The target is a bacterial DUF4286 domain-containing protein.

Target sequence: MATVLFMVKASIPKEKEEAFNRWYDEVHVPMFLQFNGAVSARRYKAILGEDKYQYLAMYELKDEATFQKLMDSDHFKALKADYDAKFGSVSERARVAYVQVFP

Starting binder, a nanobody (VHH) numbered sequentially along its chain: QVQLVESGGGLVQPGGSLRLSCAASGFDFSDLFLNWVRQPPGKGLEWVSGISGLTGFKTYADSVEGRFTIIRDNDKKMVYLQMTSLKTEDTAVYYCARYNVRDGELEISHEGQGTQVTVSS

All structures and binding outcomes here are predicted from computed models of the complex, not measured.

## Mutant 1: p.Phe33Tyr

Each mutant is built on and compared with the reference, the best design so far, initially the starting nanobody. Here a hydroxyl is added to binder Phe33, which rests against target Met31 and Gln34. The mutant ranks worse and is set aside. Its placement on the target is uncertain, so contacts cannot explain the loss.

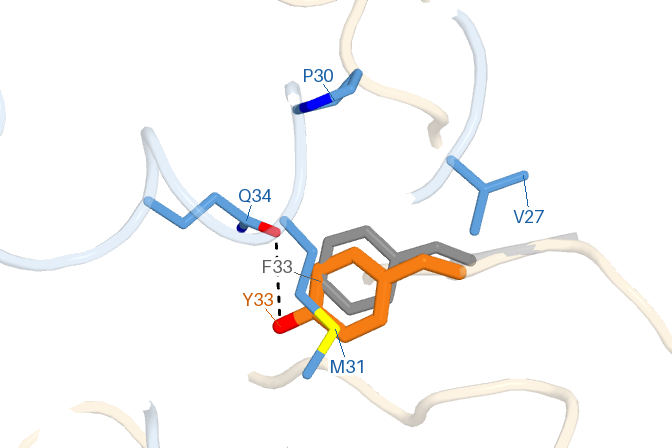
The p.Phe33Tyr site, with the old side chain in gray, the new one in orange and target Val27, Pro30, Met31 and Gln34 in blue. The close-ups each come from a single predicted structure, whose polar contacts are dashed; the text goes by what most predictions agree on, which may be fewer bonds.

## Mutant 2: p.Thr55Ser

Binder Thr55 lies against target Ala81 and Asp82, hydrogen bonding to Asp82 through both backbone and side chain. Serine keeps the hydroxyl but lacks the methyl group. The result is a large predicted loss, with no reliable binding geometry. Threonine's branch may both fill space and orient the hydroxyl.

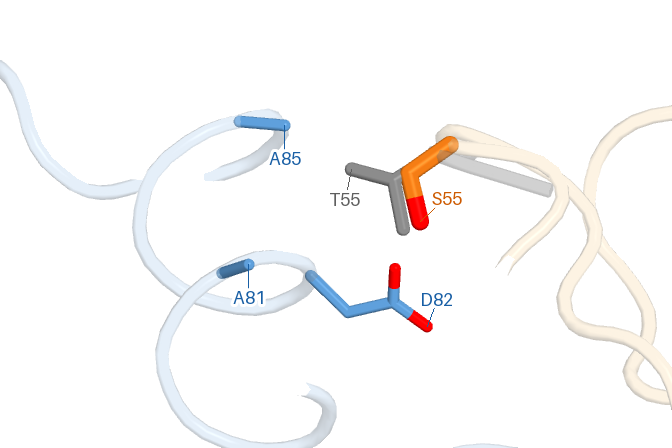
The p.Thr55Ser mutation, overlaid on the reference pose beside target Ala81, Asp82 and Ala85.

## Mutant 3: p.Thr55Trp

The same binder threonine, beside target Ala81 and Asp82, now becomes a large aromatic residue. This mutant ranks far lower and cannot be placed with confidence. Tryptophan lacks the hydroxyl that bonds to Asp82 and probably needs more room than the target helix allows.

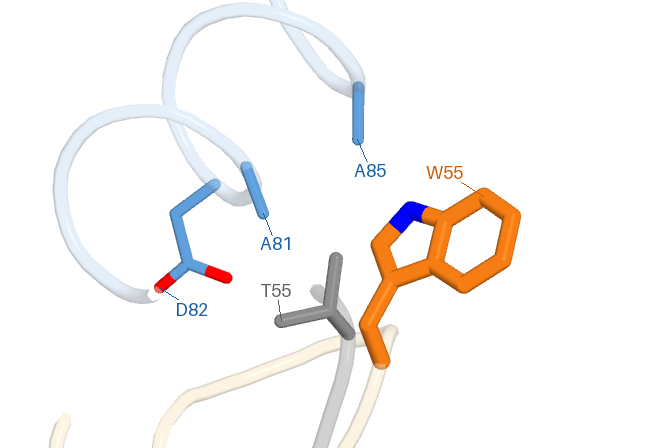
The p.Thr55Trp mutation, laid onto the reference pose with target Ala81, Asp82 and Ala85.

## Mutant 4: p.Tyr99Thr

Binder Tyr99, which contacts target Gln34, gives way to a short side chain that also bears a hydroxyl. The mutant is predicted to bind much more weakly. No dependable pose emerges, but the result suggests that a hydroxyl cannot stand in for the ring's bulk and reach.

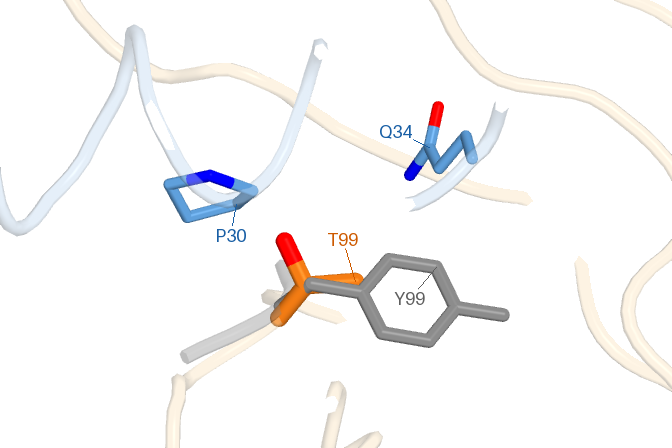
A close-up of p.Tyr99Thr with target Pro30 and Gln34.

## Mutant 5: p.Arg98Pro

Proline replaces binder Arg98, the salt-bridge partner of target Glu26. By the score, this mutant is far inferior, and its position on the target is unresolved. Proline removes the positive charge and also constrains the backbone at the base of the third binding loop, so either effect could be responsible.

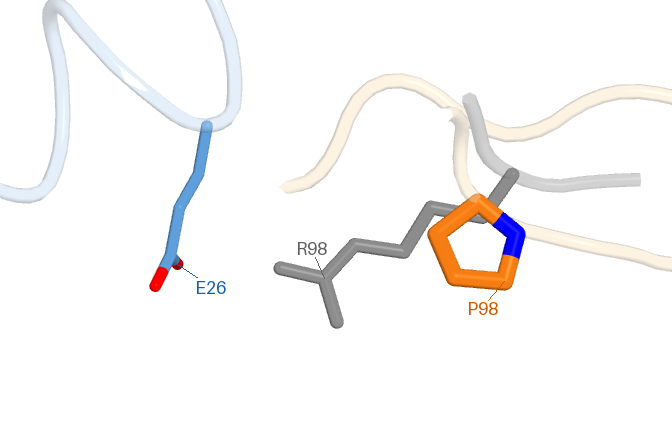
The p.Arg98Pro site beside target Glu26.

## Mutant 6: p.Asp31Ala

Binder Asp31 lies against target Lys86 and forms a salt bridge with it. Trimming it to alanine brings a large predicted loss and leaves the binding mode unclear. Since alanine simply deletes the carboxylate, the missing charge pair is a likely cause.

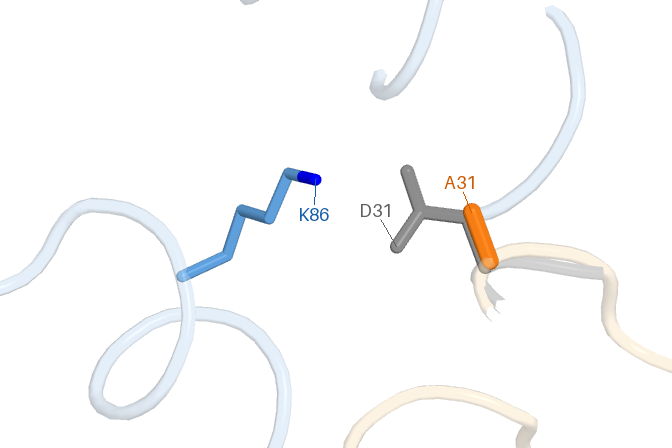
The p.Asp31Ala mutation, superimposed on the reference pose near target Lys86.

## Mutant 7: p.Leu54Arg/p.Leu106Met

Two binder leucines change: Leu54 touches target Trp23, Asp82 and Lys86, while Leu106 touches target Pro30, Leu33 and Gln34. The pair ranks far worse and yields no trustworthy complex. Arginine may be repelled by Lys86, and flexible methionine may fit less snugly than leucine, but their effects cannot be separated.

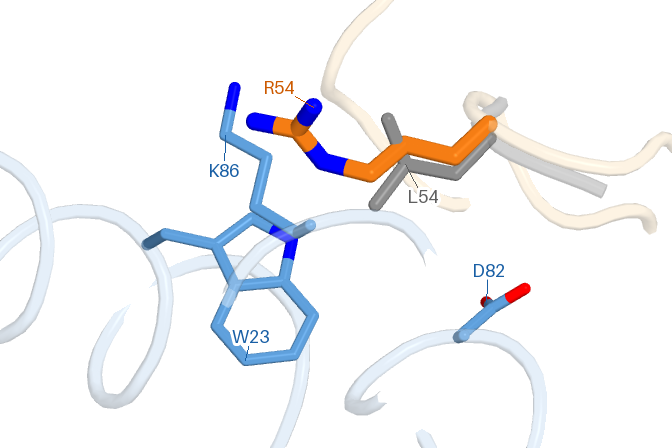
The p.Leu54Arg mutation, overlaid on the reference pose with target Trp23, Asp82 and Lys86.

## Mutant 8: p.Thr55Tyr/p.Leu106Trp

Aromatic residues replace binder Thr55, bonded to target Asp82, and binder Leu106, seated on target Pro30, Leu33 and Gln34. Binding is predicted to be much weaker, and the model settles on no clear arrangement. Crowding is plausible at either site, though the earlier results at position 55 suggest that losing threonine could be enough.

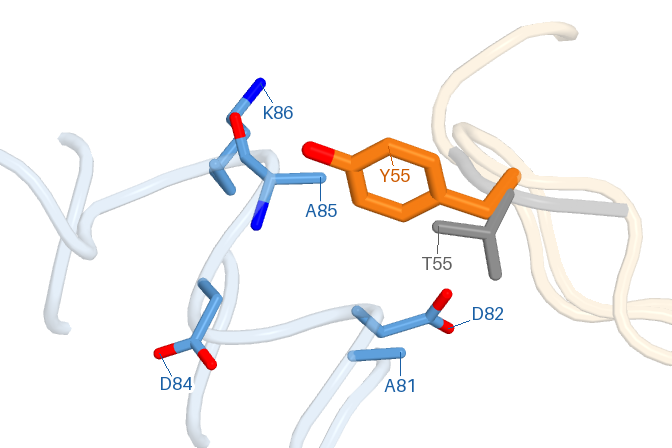
The p.Thr55Tyr mutation, laid onto the reference pose near target Ala81, Asp82, Ala85 and Lys86.

## Mutant 9: p.Glu105Arg

This mutation reverses the charge of binder Glu105, which only grazes target Leu33 and Val39. The mutant ranks better and becomes the reference. Arg105 donates a hydrogen bond to the backbone of Val39, in a target strand. Arginine's long reach and donor groups probably suit a backbone carbonyl, to which a charged glutamate has no hydrogen to offer.

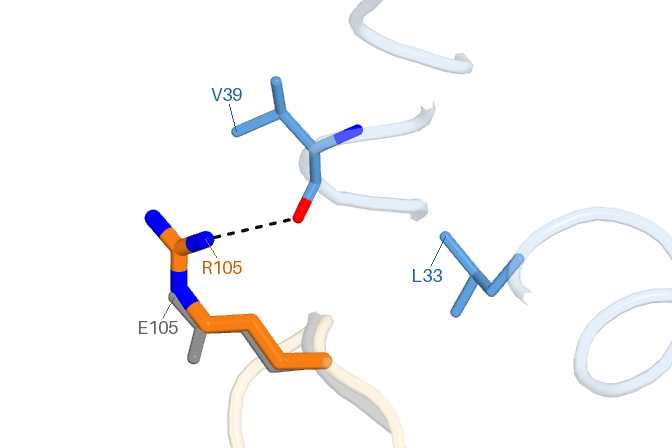
A close-up of p.Glu105Arg with target Leu33 and Val39.

## Mutant 10: p.Asp31Phe/p.Thr55Arg

In the new reference, binder Asp31 touches target Trp23 and pairs with target Lys86, while binder Thr55 still bonds to target Asp82. With both replaced, the design ranks far lower and has no credible pose. Arginine could in principle pair with Asp82, but these larger residues apparently cannot replace the short polar ones. Neither mutation can be blamed alone.

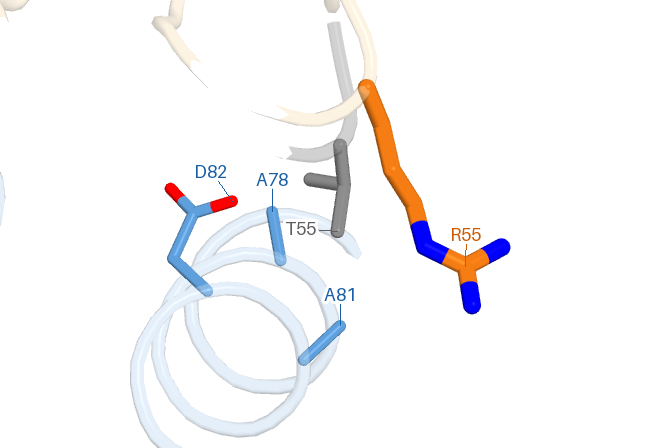
The p.Thr55Arg site with target Ala78, Ala81 and Asp82.

## Mutant 11: p.Leu54Ile/p.Phe57Tyr

Binder Leu54 meets target Trp23 and Asp82, and binder Phe57 covers target Asp74, His75 and Ala78. Exchanging each for a close relative leaves the ranking about level, so the reference stays. Ile54 keeps its partners and also touches target Lys86, while Tyr57 keeps its own and adds a hydrogen bond to the His75 backbone. Similar shapes seem tolerated, and the new bond may merely repay the cost of taking the hydroxyl out of water.

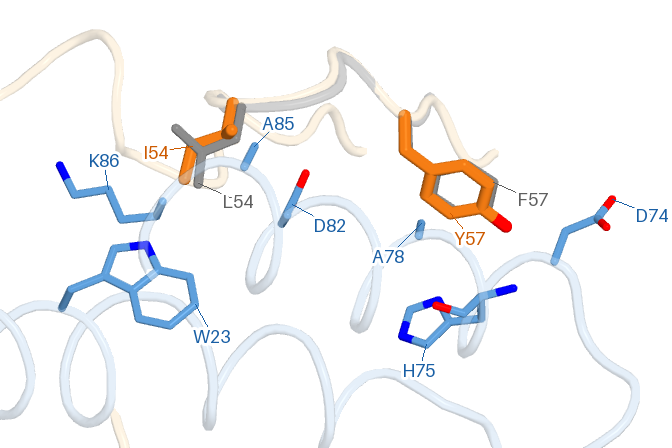
The p.Leu54Ile/p.Phe57Tyr pair among target Trp23, Asp74, His75, Ala78, Asp82 and Lys86.

## Mutant 12: p.Arg105Met

Binder Arg105, hydrogen bonded to the backbone of target Val39, becomes a long but nonpolar methionine. The predicted loss is large, and the binder's placement becomes uncertain. Length alone seems insufficient here. The missing bond may be only part of the reason, since the starting design adopts a defined pose without it.

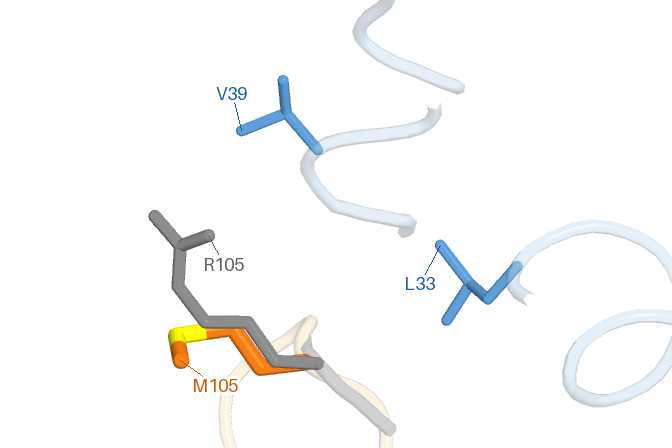
The p.Arg105Met site beside target Leu33 and Val39.

## Mutant 13: p.Tyr99Phe

Binder Tyr99, resting on target Gln34, keeps its ring and sheds its hydroxyl. This mutant is superior by the score, so Phe99 joins Arg105 in the reference. The ring makes only light contact with target Glu26, Pro30 and Gln34, which does not explain the gain. Taken with the threonine result, it suggests that the ring is useful and that the hydroxyl may lack a good partner.

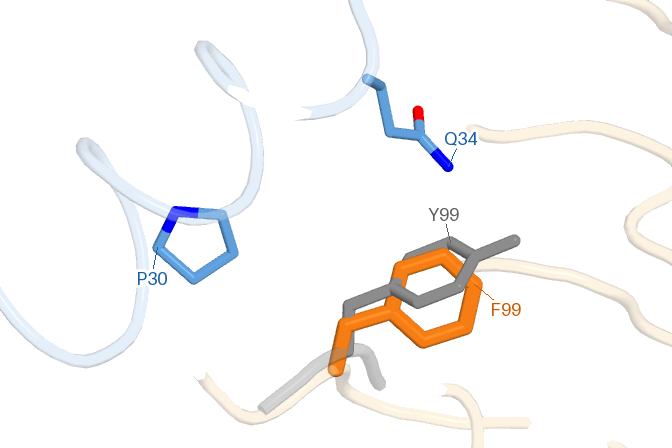
A close-up of p.Tyr99Phe with target Pro30 and Gln34.

## Mutant 14: p.Gly104Pro

Binder Gly104 forms a backbone-to-backbone hydrogen bond with Ala41 in a target strand. With proline in its place, the design ranks far worse and has no well-defined binding mode. Proline lacks an amide hydrogen and cannot adopt many of glycine's backbone angles, so it probably disrupts this pairing.

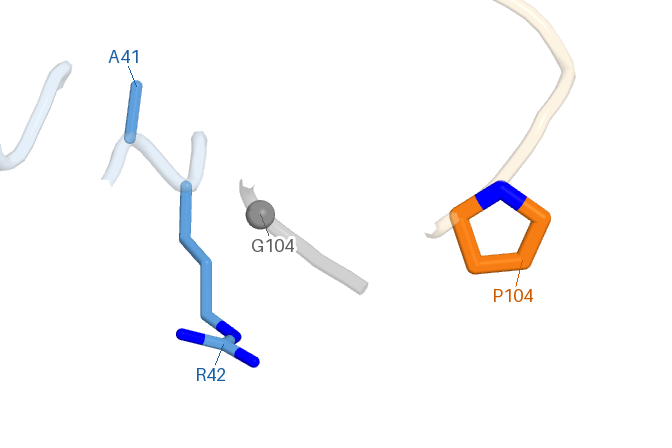
The p.Gly104Pro mutation, superimposed on the reference pose by target Ala41 and Arg42.

## Mutant 15: p.Leu34Met/p.Leu54Pro

Binder Leu34 makes no lasting contact with the target, whereas binder Leu54 sits against target Trp23, Asp82 and Lys86. The double mutant ranks lower. Met34 likewise has no consistent target partner, and Pro54 retains Asp82 and Lys86 but loses Trp23. Reduced hydrophobic contact or a stiffer loop could account for the loss, as could an effect of methionine within the nanobody.

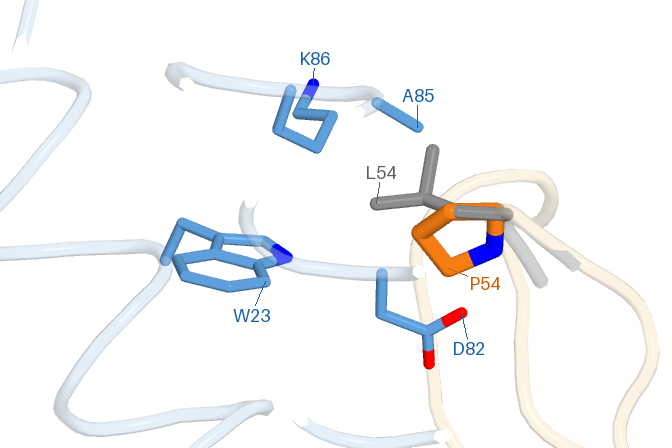
The p.Leu54Pro site with target Trp23, Asp82, Ala85 and Lys86.

## Mutant 16: p.Phe33Tyr/p.Asn100Gly

Binder Phe33 now lies against target Pro30, Met31 and Gln34, while binder Asn100 has no persistent target contact. Changing both gives a predicted gain, and both mutations enter the reference. Tyr33 preserves the ring's contacts and hydrogen bonds to target Gln34, which loses its bond to binder Asn35. Gly100 just brushes target Pro30.

On its own, p.Phe33Tyr ranks worse in the starting design. Glycine may let the loop accommodate the hydroxyl, but binder Phe99 and Arg105 are also present now, and p.Asn100Gly is not tested alone. The gain belongs to the pair in this background.

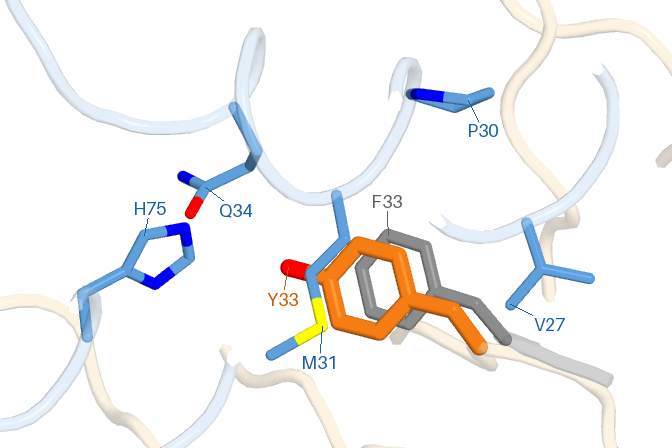
The p.Phe33Tyr site with target Val27, Pro30, Met31, Gln34 and His75.

## Mutant 17: p.Gly104Glu

Binder Gly104, paired with the backbone of target Ala41, acquires an acidic side chain. The mutant is far inferior by the score. Glu104 keeps the backbone bond and lies against target Arg42, forming a salt bridge, but the backbone of binder Asp103 loses its hydrogen bond to that arginine. As with proline, the loop may need a shape that glycine allows, and a new charge pair apparently does not compensate.

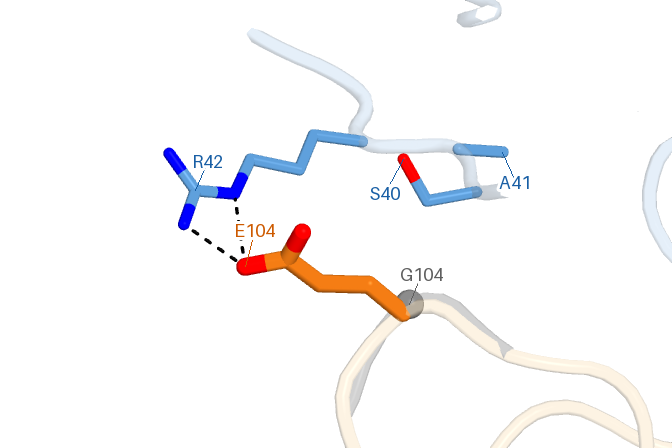
A close-up of p.Gly104Glu with target Ser40, Ala41 and Arg42.

## Mutant 18: p.Phe57His/p.Gly100Glu

Binder Phe57 rests on target Asp74 and Ala78, and binder Gly100 skims target Pro30. The double mutant is predicted to bind more weakly and is not kept. His57 touches target Asp74, His75 and Ala78, while Glu100 finds no stable target partner. The smaller, more polar ring may pack less well, or the loop may miss glycine's flexibility; the contacts do not settle which.

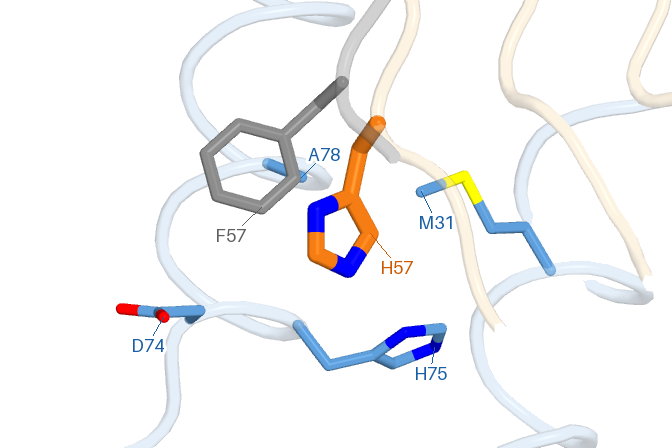
The p.Phe57His site with target Met31, Asp74, His75 and Ala78.

## What this target wants from a binder

The best design overall is mutant 16, which carries p.Phe33Tyr/p.Tyr99Phe/p.Asn100Gly/p.Glu105Arg. It ranks far higher than the starting nanobody, and its interface is predicted with confidence.

Final sequence: QVQLVESGGGLVQPGGSLRLSCAASGFDFSDLYLNWVRQPPGKGLEWVSGISGLTGFKTYADSVEGRFTIIRDNDKKMVYLQMTSLKTEDTAVYYCARFGVRDGRLEISHEGQGTQVTVSS

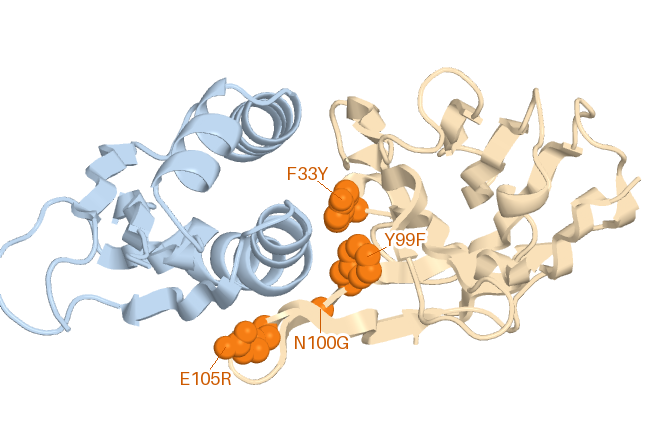
The whole final complex, with the target in pale blue, the binder in pale orange and side chains that differ from the start as orange spheres.

Around target Val29, Pro30, Met31, Leu33 and Gln34, the predictions favor aromatic and aliphatic side chains, supplied by binder Tyr33, Trp47, Phe99, Val101 and Leu106. At binder position 99, phenylalanine is preferred to tyrosine, and tyrosine to threonine. The hydroxyl of binder Tyr33 is supported only in the company of Gly100, Phe99 and Arg105.

The target's charged helical residues appear to need precisely placed partners. Target Asp82 takes hydrogen bonds from binder Ser52, the Gly53 backbone and Thr55, where even serine is a large predicted loss. Binder Asp31 and Arg98 supply opposite charges to target Lys86 and Glu26, respectively. An aliphatic residue suits binder position 54 and a six-membered aromatic ring suits position 57, with isoleucine and tyrosine tolerated together.

Along the target strand, the models favor backbone bonds from binder Asp103 to target Arg42 and from binder Gly104 to target Ala41. Arginine is the preferred residue of those tried at binder position 105, although its bond to target Val39 is not among the final model's contacts.

The predictions argue against replacing binder Thr55 or Gly104, removing either salt bridge, or placing methionine at binder position 105. Every mutant that introduces proline also ranks lower. An added hydrogen bond or salt bridge does not by itself mean a predicted gain, especially when it displaces an existing backbone interaction.